The starting design was a helical minibinder of 94 residues, modelled against a Fretibacterium protein annotated as a predicted nucleotidyltransferase (the sequence used may be a single domain of it).

Target sequence: MLPSITLESEQGQLTKEHIAALIQPVAKKYGIKAVWIFGSRARGDHRPDSDVDLLIRLDGETVNGFAIGGIYNDLNKAIPNIDVDMIEESALEDRLKNLSRSHVNFKKNVLRERVLLYAEN

Starting binder: QSLKELKENAKGILKYMKKQKNEKLYSEFLKEFGKGFLDDEEYEKVVEKAEEAKNFETLLKILKELLKEIKSKKAREFAEFLISAVEKLLKENQ

Folding the sequences together gives this model.
């Protein structure tokens, strides 16, 4: 069951604090080093049905190549009825190697607007 | 890691790749498959073809070619699973 977004005051609102709580078990399961939110939900100009845009940092030495698929599956399960748009941090760096103006602007925007949701201690 | 878990993770990767606008993910996917399942000679063939994988159509072609040369029963089973999963994703785009 969707943990009711109907917490007492703002029914149907999915806040950054709620998202952080929902993704925490997934982050712990996979040993994710950090999770940030970016995009409209980080800026505060989102619609109720806006995607959840997440940037994740992994330990490249301990995570096998298919683990990203498991992470993606579990993040989408954790936040039902809303699409998760996930980017792994190294893919953000790969976009810079293309040197297109749109890719450079994208990375710049992500880094400017990101808000930390989870960090491994 | 069980073959069942690897298949589920692979389905997740393919769905993730469908949402991305990054052609490099297809070659990276092939290389991860090769590293996990192929001997050195087979892996060299993956490296030769990997840069040709730029979308699901070219990925499918390469997987089918590799299947013809894979020796390991486990690797053949996984490759057949991947082929089926990619074919399903291609049908969903029609």
């Amino acid at each position: 069951m969707l943990p009711s977004i109907t917490l007492e005051s703002e029914q149907g609102q999915l806040t950054k604090e709620h998202i952080a709580a929902l993704i925490q078990p997934v982050a712990k399961k996979y040993g994710i080093k950090a999770v940030w939110i970016f995009g409209s939900r980080a800026r505060g100009d989102h619609r109720p049905d806006s995607d959840v845009d997440l940037l994740i940092r992994l330990d490249g030495e301990t995570v096998n190549g298919f683990a990203i698929g498991g992470i993606y599956n579990d993040l989408n399960k954790a936040i039902p009825n809303i699409d998760v748009d996930m980017i792994e941090e190294s893919a953000l760096e790969d976009r810079l190697k293309n040197l297109s103006r749109s890719h450079v602007n994208f990375k710049k925007n992500v880094l400017r607007e990101r808000v930390l949701l989870y960090a491994e201690n | 890691q069980s073959l069942k878990e690897l298949k589920e993770n692979a389905k997740g990767i393919l769905k993730y790749m469908k949402k991305q606008k990054n052609e490099k993910l297809y070659s990276e996917f092939l290389k991860e498959f090769g590293k996990g399942f192929l001997d050195d000679e087979e892996y060299e063939k993956v490296v030769e073809k990997a840069e040709e994988a730029k979308n699901f159509e070219t990925l499918l072609k390469i997987l089918k070619e590799l299947l013809k040369e894979i020796k390991s029963k486990k690797a053949r089973e996984f490759a057949e699973f991947l082929i089926s999963a990619v074919e399903k994703l291609l049908k969903e785009n029609q």

Binder residues N9 and I13 from helix 1, F29 from helix 2 and F78 from helix 5 gathered around F66, in a loop of the target, while binder E32 lay against the neighbouring G65. Binder Y16 rested on target I68, Y72 and M86, and the backbone of binder E8 hydrogen-bonded to target N73. From a binder loop, Q20 made hydrogen bonds to the target's M86 backbone and R95. Binder E28 sat near a like charge, target D94.

All structures and effects on binding here were computed rather than measured, with each outcome judged from a predicted interface. Each step mutated the current lead, the best binder up to that point.

The first step changed N to D at position 9 and F to Y at position 78, and the variant was predicted to bind much more weakly. Both original side chains had touched target F66. The variant could not be placed reliably, so its contacts were unknown. A charge and a hydroxyl may have been costly to bury beside a phenyl ring, although their effects could not be separated.

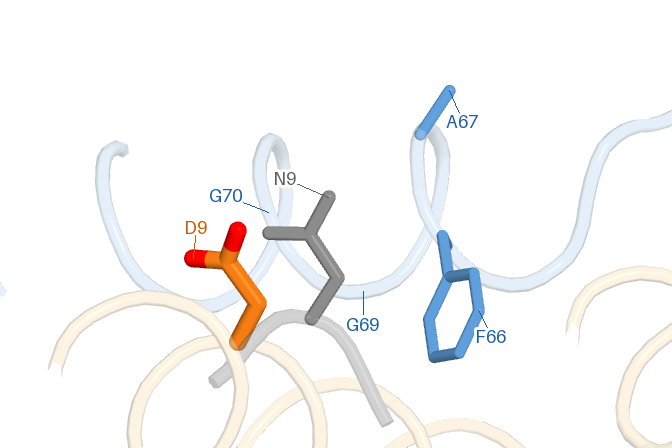
N to D at binder position 9, with the old side chain in gray, the new one in orange, and target F66, A67, G69 and G70 in blue. These views use one predicted model apiece and draw its polar contacts as dashes; some don't hold up in repeat predictions, and the text doesn't count them.

Step 2 combined E to Q at position 8 with N to F at position 9. Predicted binding was far weaker, and the binder's placement became uncertain. E8 had reached target N73 through its backbone, which glutamine could in principle also do. That cast some suspicion on the phenylalanine, which may have been too large for the space N9 had occupied beside target F66.

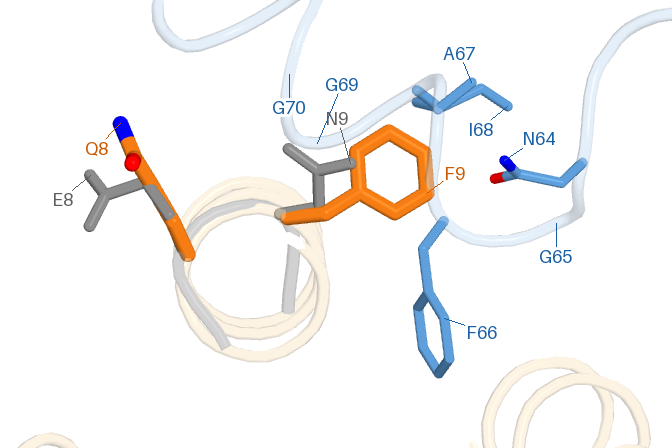
N to F at position 9 and E to Q at position 8, overlaid on the earlier design's pose beside target N64 through G70.

In step 3, Q to L at position 1 and G to N at position 12 gave a binder expected to bind much more weakly, with no dependable model of the complex. Q1 had only grazed target N64, and G12 had made glancing contact with target G69, Y72 and N73. Glycine can matter by leaving room for helices to approach closely, and asparagine may have filled that room.

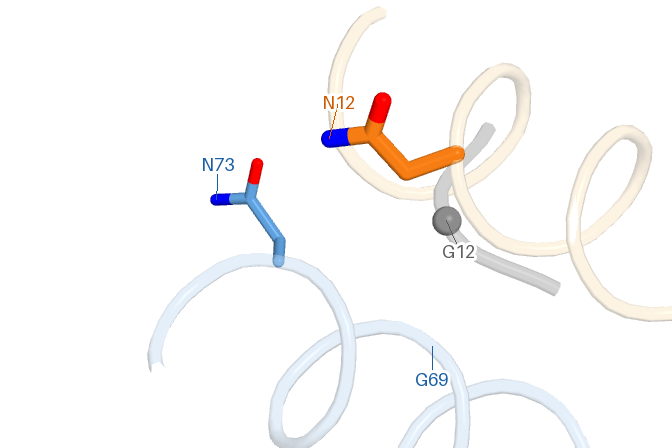
G to N at position 12, with target G69 and N73.

Step 4 tried G to P at position 12 and F to M at position 29. This variant too was predicted to bind far more weakly, and its position on the target was unresolved. Proline lacks the backbone NH that a helix uses for hydrogen bonding, so it may have distorted helix 1 opposite target G69. The other mutation removed an aromatic neighbour of target F66.

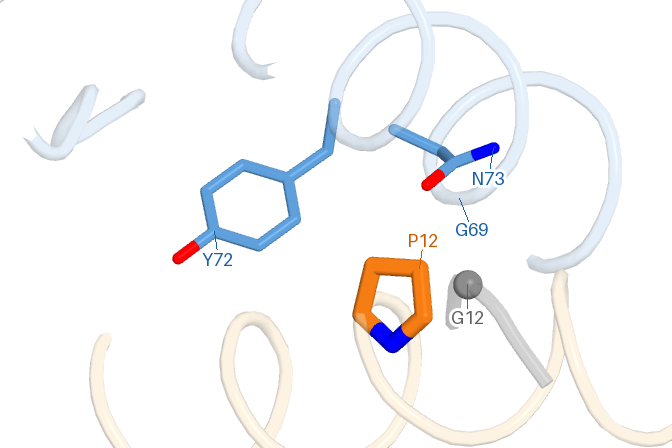
G to P at position 12, with target G69, Y72 and N73.

Next came Y to R at position 16 and E to R at position 28, which sharply weakened predicted binding. No trustworthy arrangement emerged to show whether R28 could pair with target D94. Any relief of charge repulsion there was plausibly outweighed by putting a charged side chain where tyrosine had covered the largely nonpolar target patch of I68, Y72 and M86.

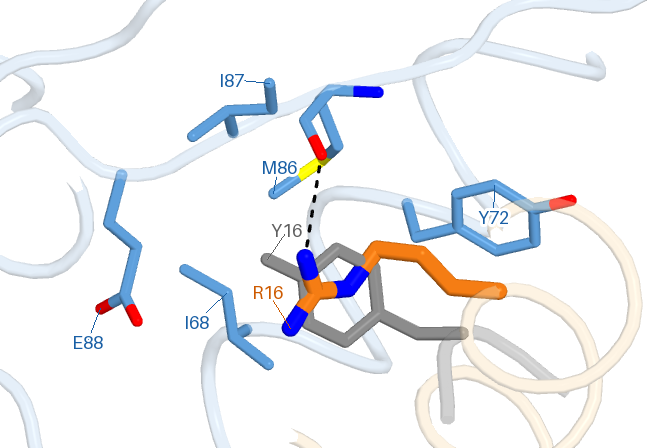
Y to R at position 16, with target I68, Y72 and M86 through E88.

Step 6 changed N to Q at position 9 and Q to K at position 20, and the result was predicted to bind more weakly. Its contacts could not be read with confidence. The longer amide may have fitted less well by target F66. Lysine, unlike Q20, could not accept a side-chain hydrogen bond from target R95 and might have repelled it.

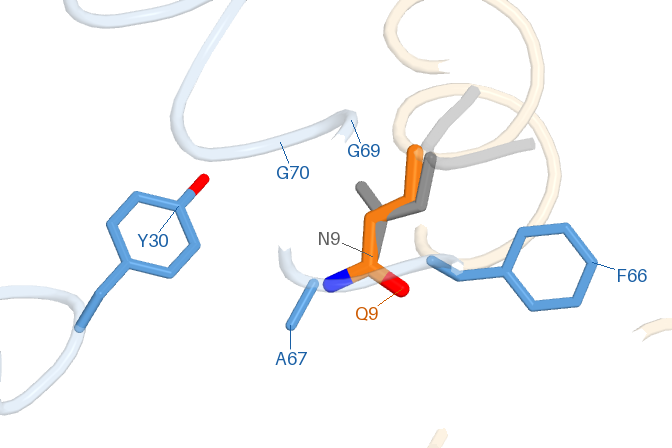
N to Q at position 9, with target Y30, F66, A67, G69 and G70.

With E to Y at position 8 and I to P at position 13, step 7 was predicted to bind much more weakly, leaving the starting design as the current lead. No reliable binding mode was found. Proline took away the isoleucine that had met target F66, and it may also have bent the helix that presented the backbone of residue 8 to target N73.

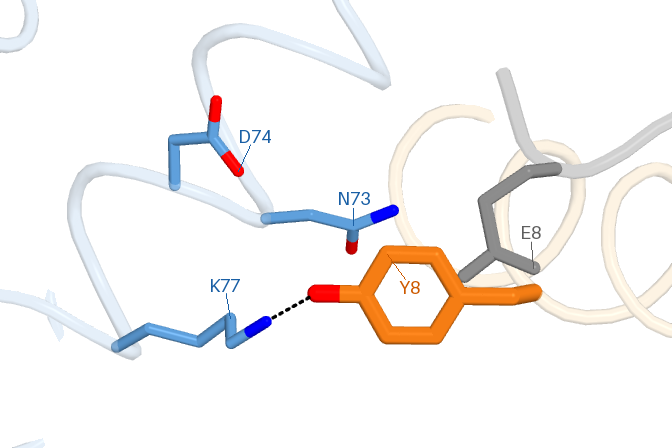
E to Y at position 8, with target N73, D74 and K77.

Step 8 changed G to Q at position 36 and D to N at position 39. The variant was predicted to bind more tightly, and both mutations were carried forward. G36 had made no lasting contact, whereas Q36 reached target F66; meanwhile, binder I13 lost its contact with that ring. Residue 39 stayed clear of the target in both forms. The new packing or a steadier helix 2 could explain the gain, but removing the charge at 39 may also have helped.

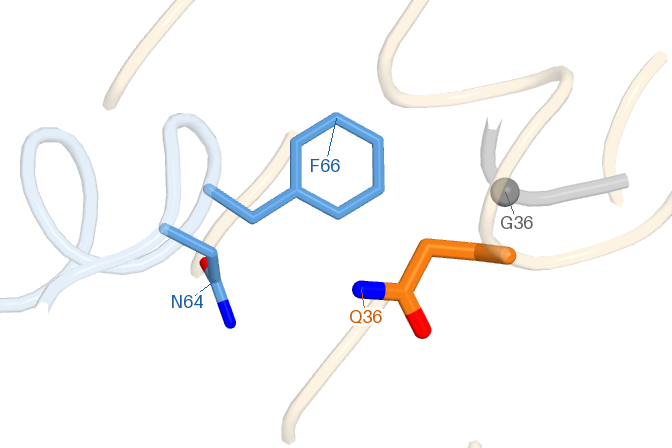
G to Q at position 36, with target N64 and F66.

In step 9, I to V at position 13 and E to P at position 32 tightened predicted binding, and this variant became the current lead. I13 had by then been leaning on target I68, while the smaller valine met F66 and G69. P32 lay against target G65 and F66, as the glutamate had. Binder N9 also gained contact with target G70, and binder A10 with F66, suggesting that the pair let helix 1 settle more snugly.

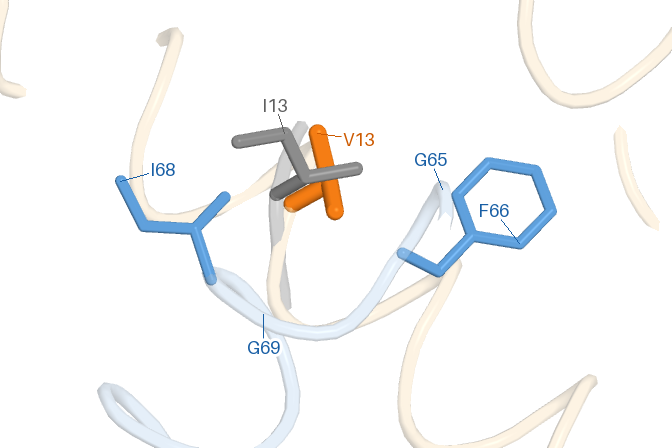
I to V at position 13, with target G65, F66, I68 and G69.

Step 10 paired G to N at position 12 with Y to I at position 16. The binder was predicted to bind far more weakly than the current lead and had no well-defined placement. Asparagine may have crowded the approach to target G69 and N73, while isoleucine probably could not span target I68, Y72 and M86 as tyrosine had.

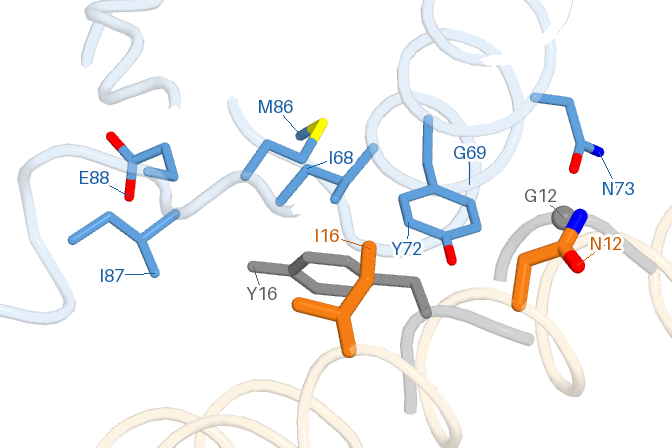
Y to I at position 16 and G to N at position 12, with target residues including I68, G69, Y72, N73 and M86.

Step 11 introduced Q to L at position 20 and F to E at position 78, and computed binding fell steeply. The complex was too uncertain to inspect, but chemistry suggested a cost for each mutation. Leucine's side chain could not replace the hydrogen bond to the target's M86 backbone, and glutamate put a charge where a ring had met target F66.

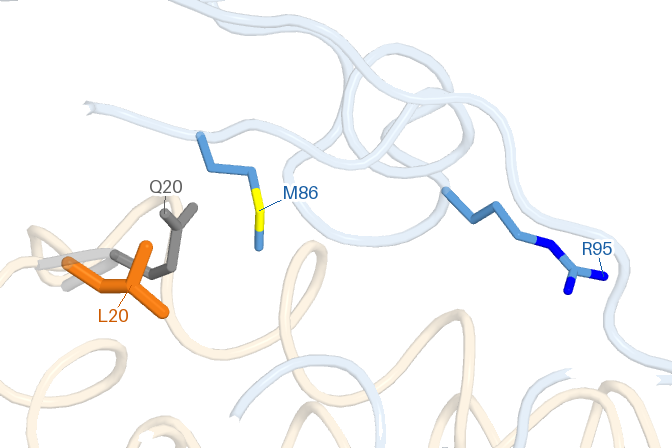
Q to L at position 20, with target M86 and R95.

After Y to V at position 16 and P to Y at position 32, the binder in step 12 was expected to bind more weakly. Y32 kept the contacts with target G65 and F66, but V16 reached only target Y72, giving up I68 and M86. A salt bridge between binder K24 and target D94 also disappeared. Poorer coverage by the short valine seemed the likeliest explanation.

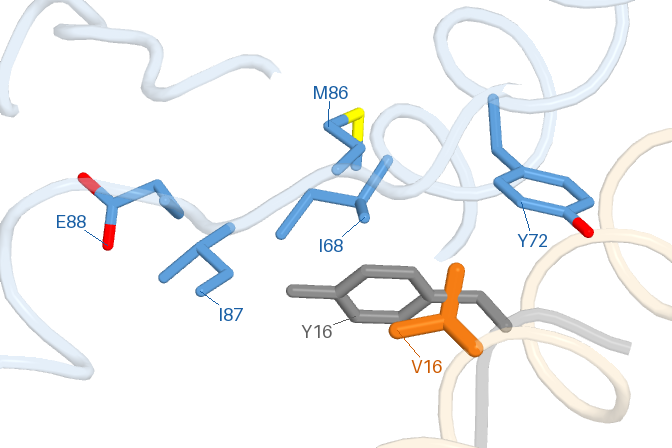
Y to V at position 16, with target I68, Y72 and M86 through E88.

Step 13 changed F to L at position 29 and P to L at position 32. Predicted binding was about the same, so the current lead stayed. L29 still touched target F66, while L32 kept target G65 but let go of F66. In this pairing, a nonpolar side chain without a ring appeared sufficient at position 29.

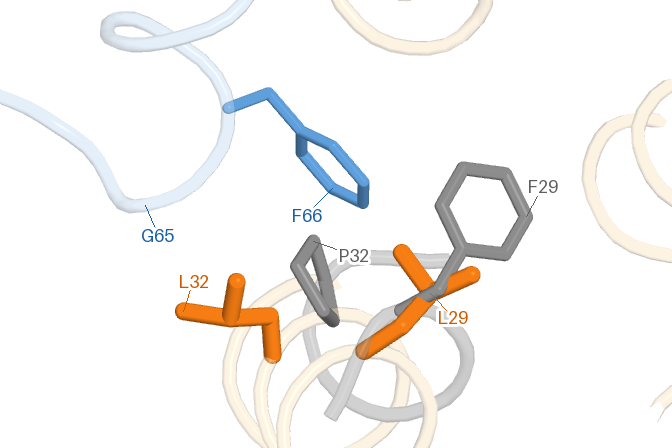
P to L at position 32 and F to L at position 29, with target G65 and F66.

Step 14 brought K to E at position 11 and V to M at position 13. The variant was predicted to bind more tightly, and both mutations were kept. V13 had touched target F66 and G69; the longer, flexible methionine bridged F66 and I68. Binder K19 also came to rest on target Y72. Better nonpolar packing was a reasonable inference, although the charge reversal at 11, which had no steady target contact before or after, could have acted indirectly.

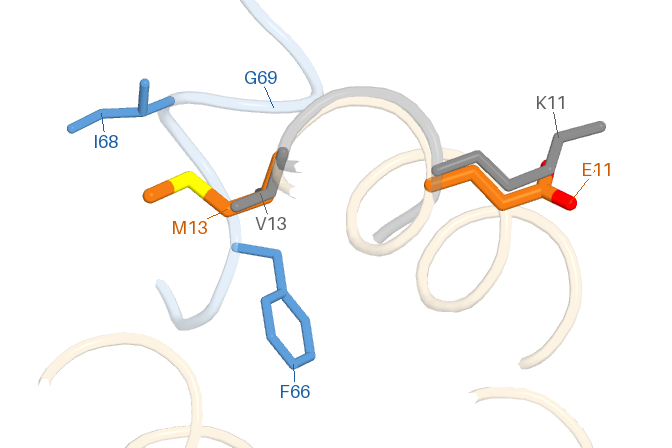
V to M at position 13 and K to E at position 11, with target F66, I68 and G69.

In step 15, Y to L at position 16 and F to I at position 78 weakened predicted binding. L16 held on to target Y72 and M86 but lost I68, and neither I78 nor binder M13 maintained contact with target F66. Binder K19 left target Y72 to lie against D85 and form a salt bridge with D51. That new pairing apparently did not repay the lost nonpolar packing.

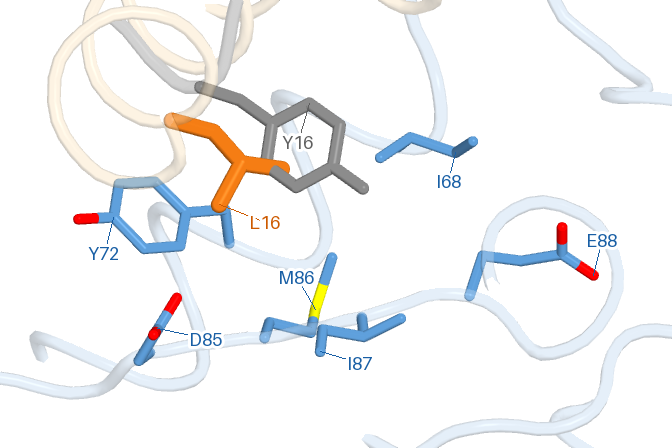
Y to L at position 16, with target I68, Y72 and D85 through E88.

Step 16 tried P to E at position 32 and F to M at position 37, which left predicted binding essentially unchanged and were not kept. The restored glutamate retained target G65 and F66, added N64 and hydrogen-bonded to the G65 backbone. Residue 37 had no steady contact in either form. The new hydrogen bond may only have offset the cost of stripping water from a carboxylate.

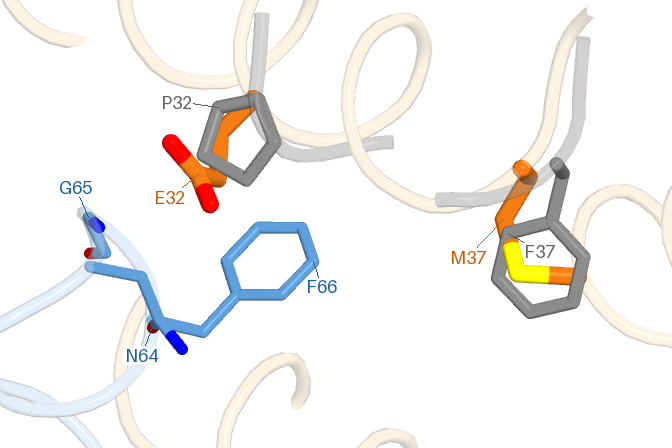
P to E at position 32 and F to M at position 37, with target N64, G65 and F66.

Step 17 combined N to D at position 22 with P to E at position 32. The variant was predicted to bind about as tightly as the current lead, which stood. E32 behaved as in the previous step. N22 had just brushed target D94, whereas D22 formed a salt bridge with target K97 while sitting near the negative D94, so attraction and repulsion may have cancelled. Binder L6 and M13 lost contact with target F66.

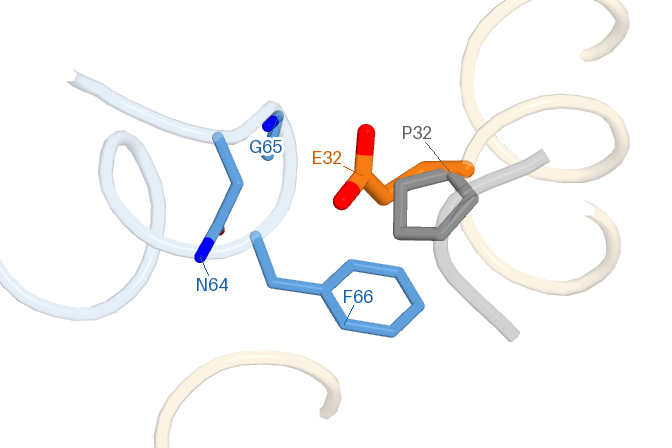
P to E at position 32, with target N64, G65 and F66.

Step 18 changed E to D at position 8 and A to F at position 10, and the binder was predicted to bind much more weakly. D8 kept the backbone hydrogen bond to target N73, and F10 still touched target F66. Elsewhere, binder N9, K19 and P32 parted from target G70, Y72 and G65 respectively, while binder K15 gained Y72. The bulky ring may have shifted the binder, and aspartate suits helices poorly, but the contacts alone did not explain so large a drop.

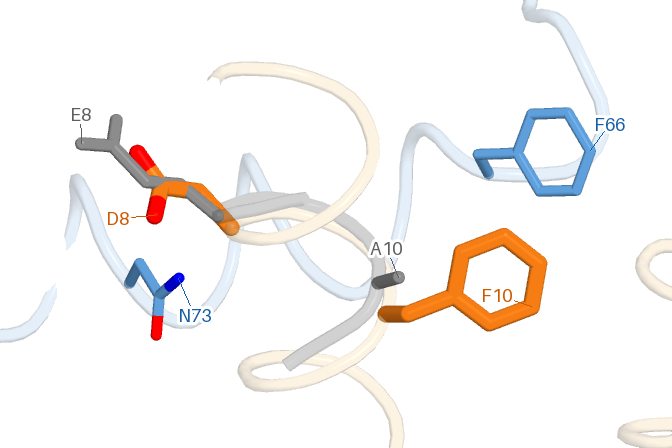
E to D at position 8 and A to F at position 10, with target F66 and N73.

In step 19, L to M at position 25 and P to E at position 32 made no appreciable difference to predicted binding, and neither was adopted. Residue 25 stayed off the target, and E32 again added target N64 and the bond to the G65 backbone. Binder Y16 gained a hydrogen bond to the target's M86 backbone and binder M13 reached target G69, but L6 and M13 both left target F66. Gains and losses seemed to balance.

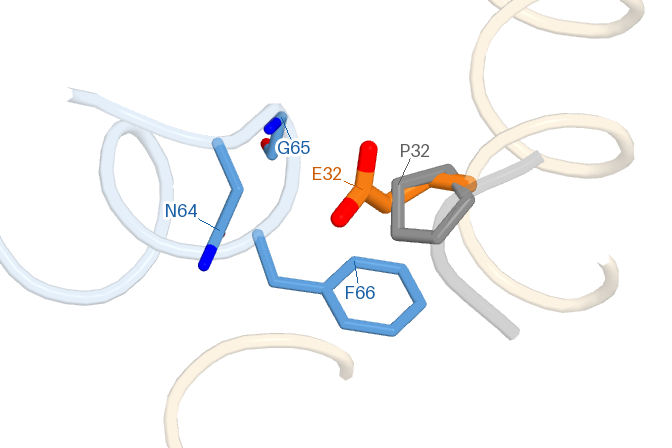
P to E at position 32, shown beside target N64, G65 and F66.

The best design overall came from step 14 and was predicted to bind far more tightly than the start. Its net mutations were K to E at position 11, I to M at position 13, E to P at position 32, G to Q at position 36 and D to N at position 39.

Final binder: QSLKELKENAEGMLKYMKKQKNEKLYSEFLKPFGKQFLNDEEYEKVVEKAEEAKNFETLLKILKELLKEIKSKKAREFAEFLISAVEKLLKENQ

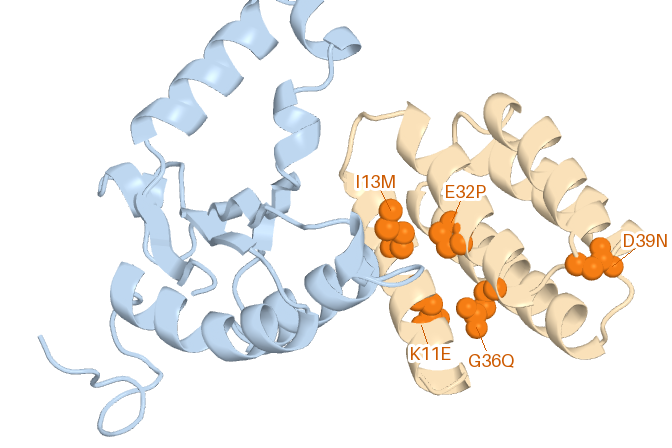
The whole final complex, with the target in pale blue, the binder in pale orange and the side chains that differ from the start as orange spheres.

The predictions favored a binder that surrounded target F66 with closely fitting, mostly nonpolar side chains. In the final design these were L6, N9, A10, M13, F29, P32 and F78; the contact first made by Q36 was no longer evident. The best combination had methionine at 13, which also reached target I68, a small residue at 10, a short neutral amide at 9 and phenylalanine at 78. Positions 29 and 32 looked more forgiving, with leucine tolerated at both and glutamate at 32. Beyond that cluster, the predictions favored tyrosine at binder position 16 to span target I68, Y72 and M86, glutamine at 20 to hydrogen-bond to the target's M86 backbone, and glycine at 12, near where the binder's E8 backbone met target N73.

Because mutations always came in pairs, these preferences were inferences. With that caution, the predictions argued against proline at binder positions 12 and 13, added bulk at 9, 10 or 12, charged or more polar replacements at 9 and 78, losing the amide at 20, and trading the ring at 16 for a smaller or charged side chain.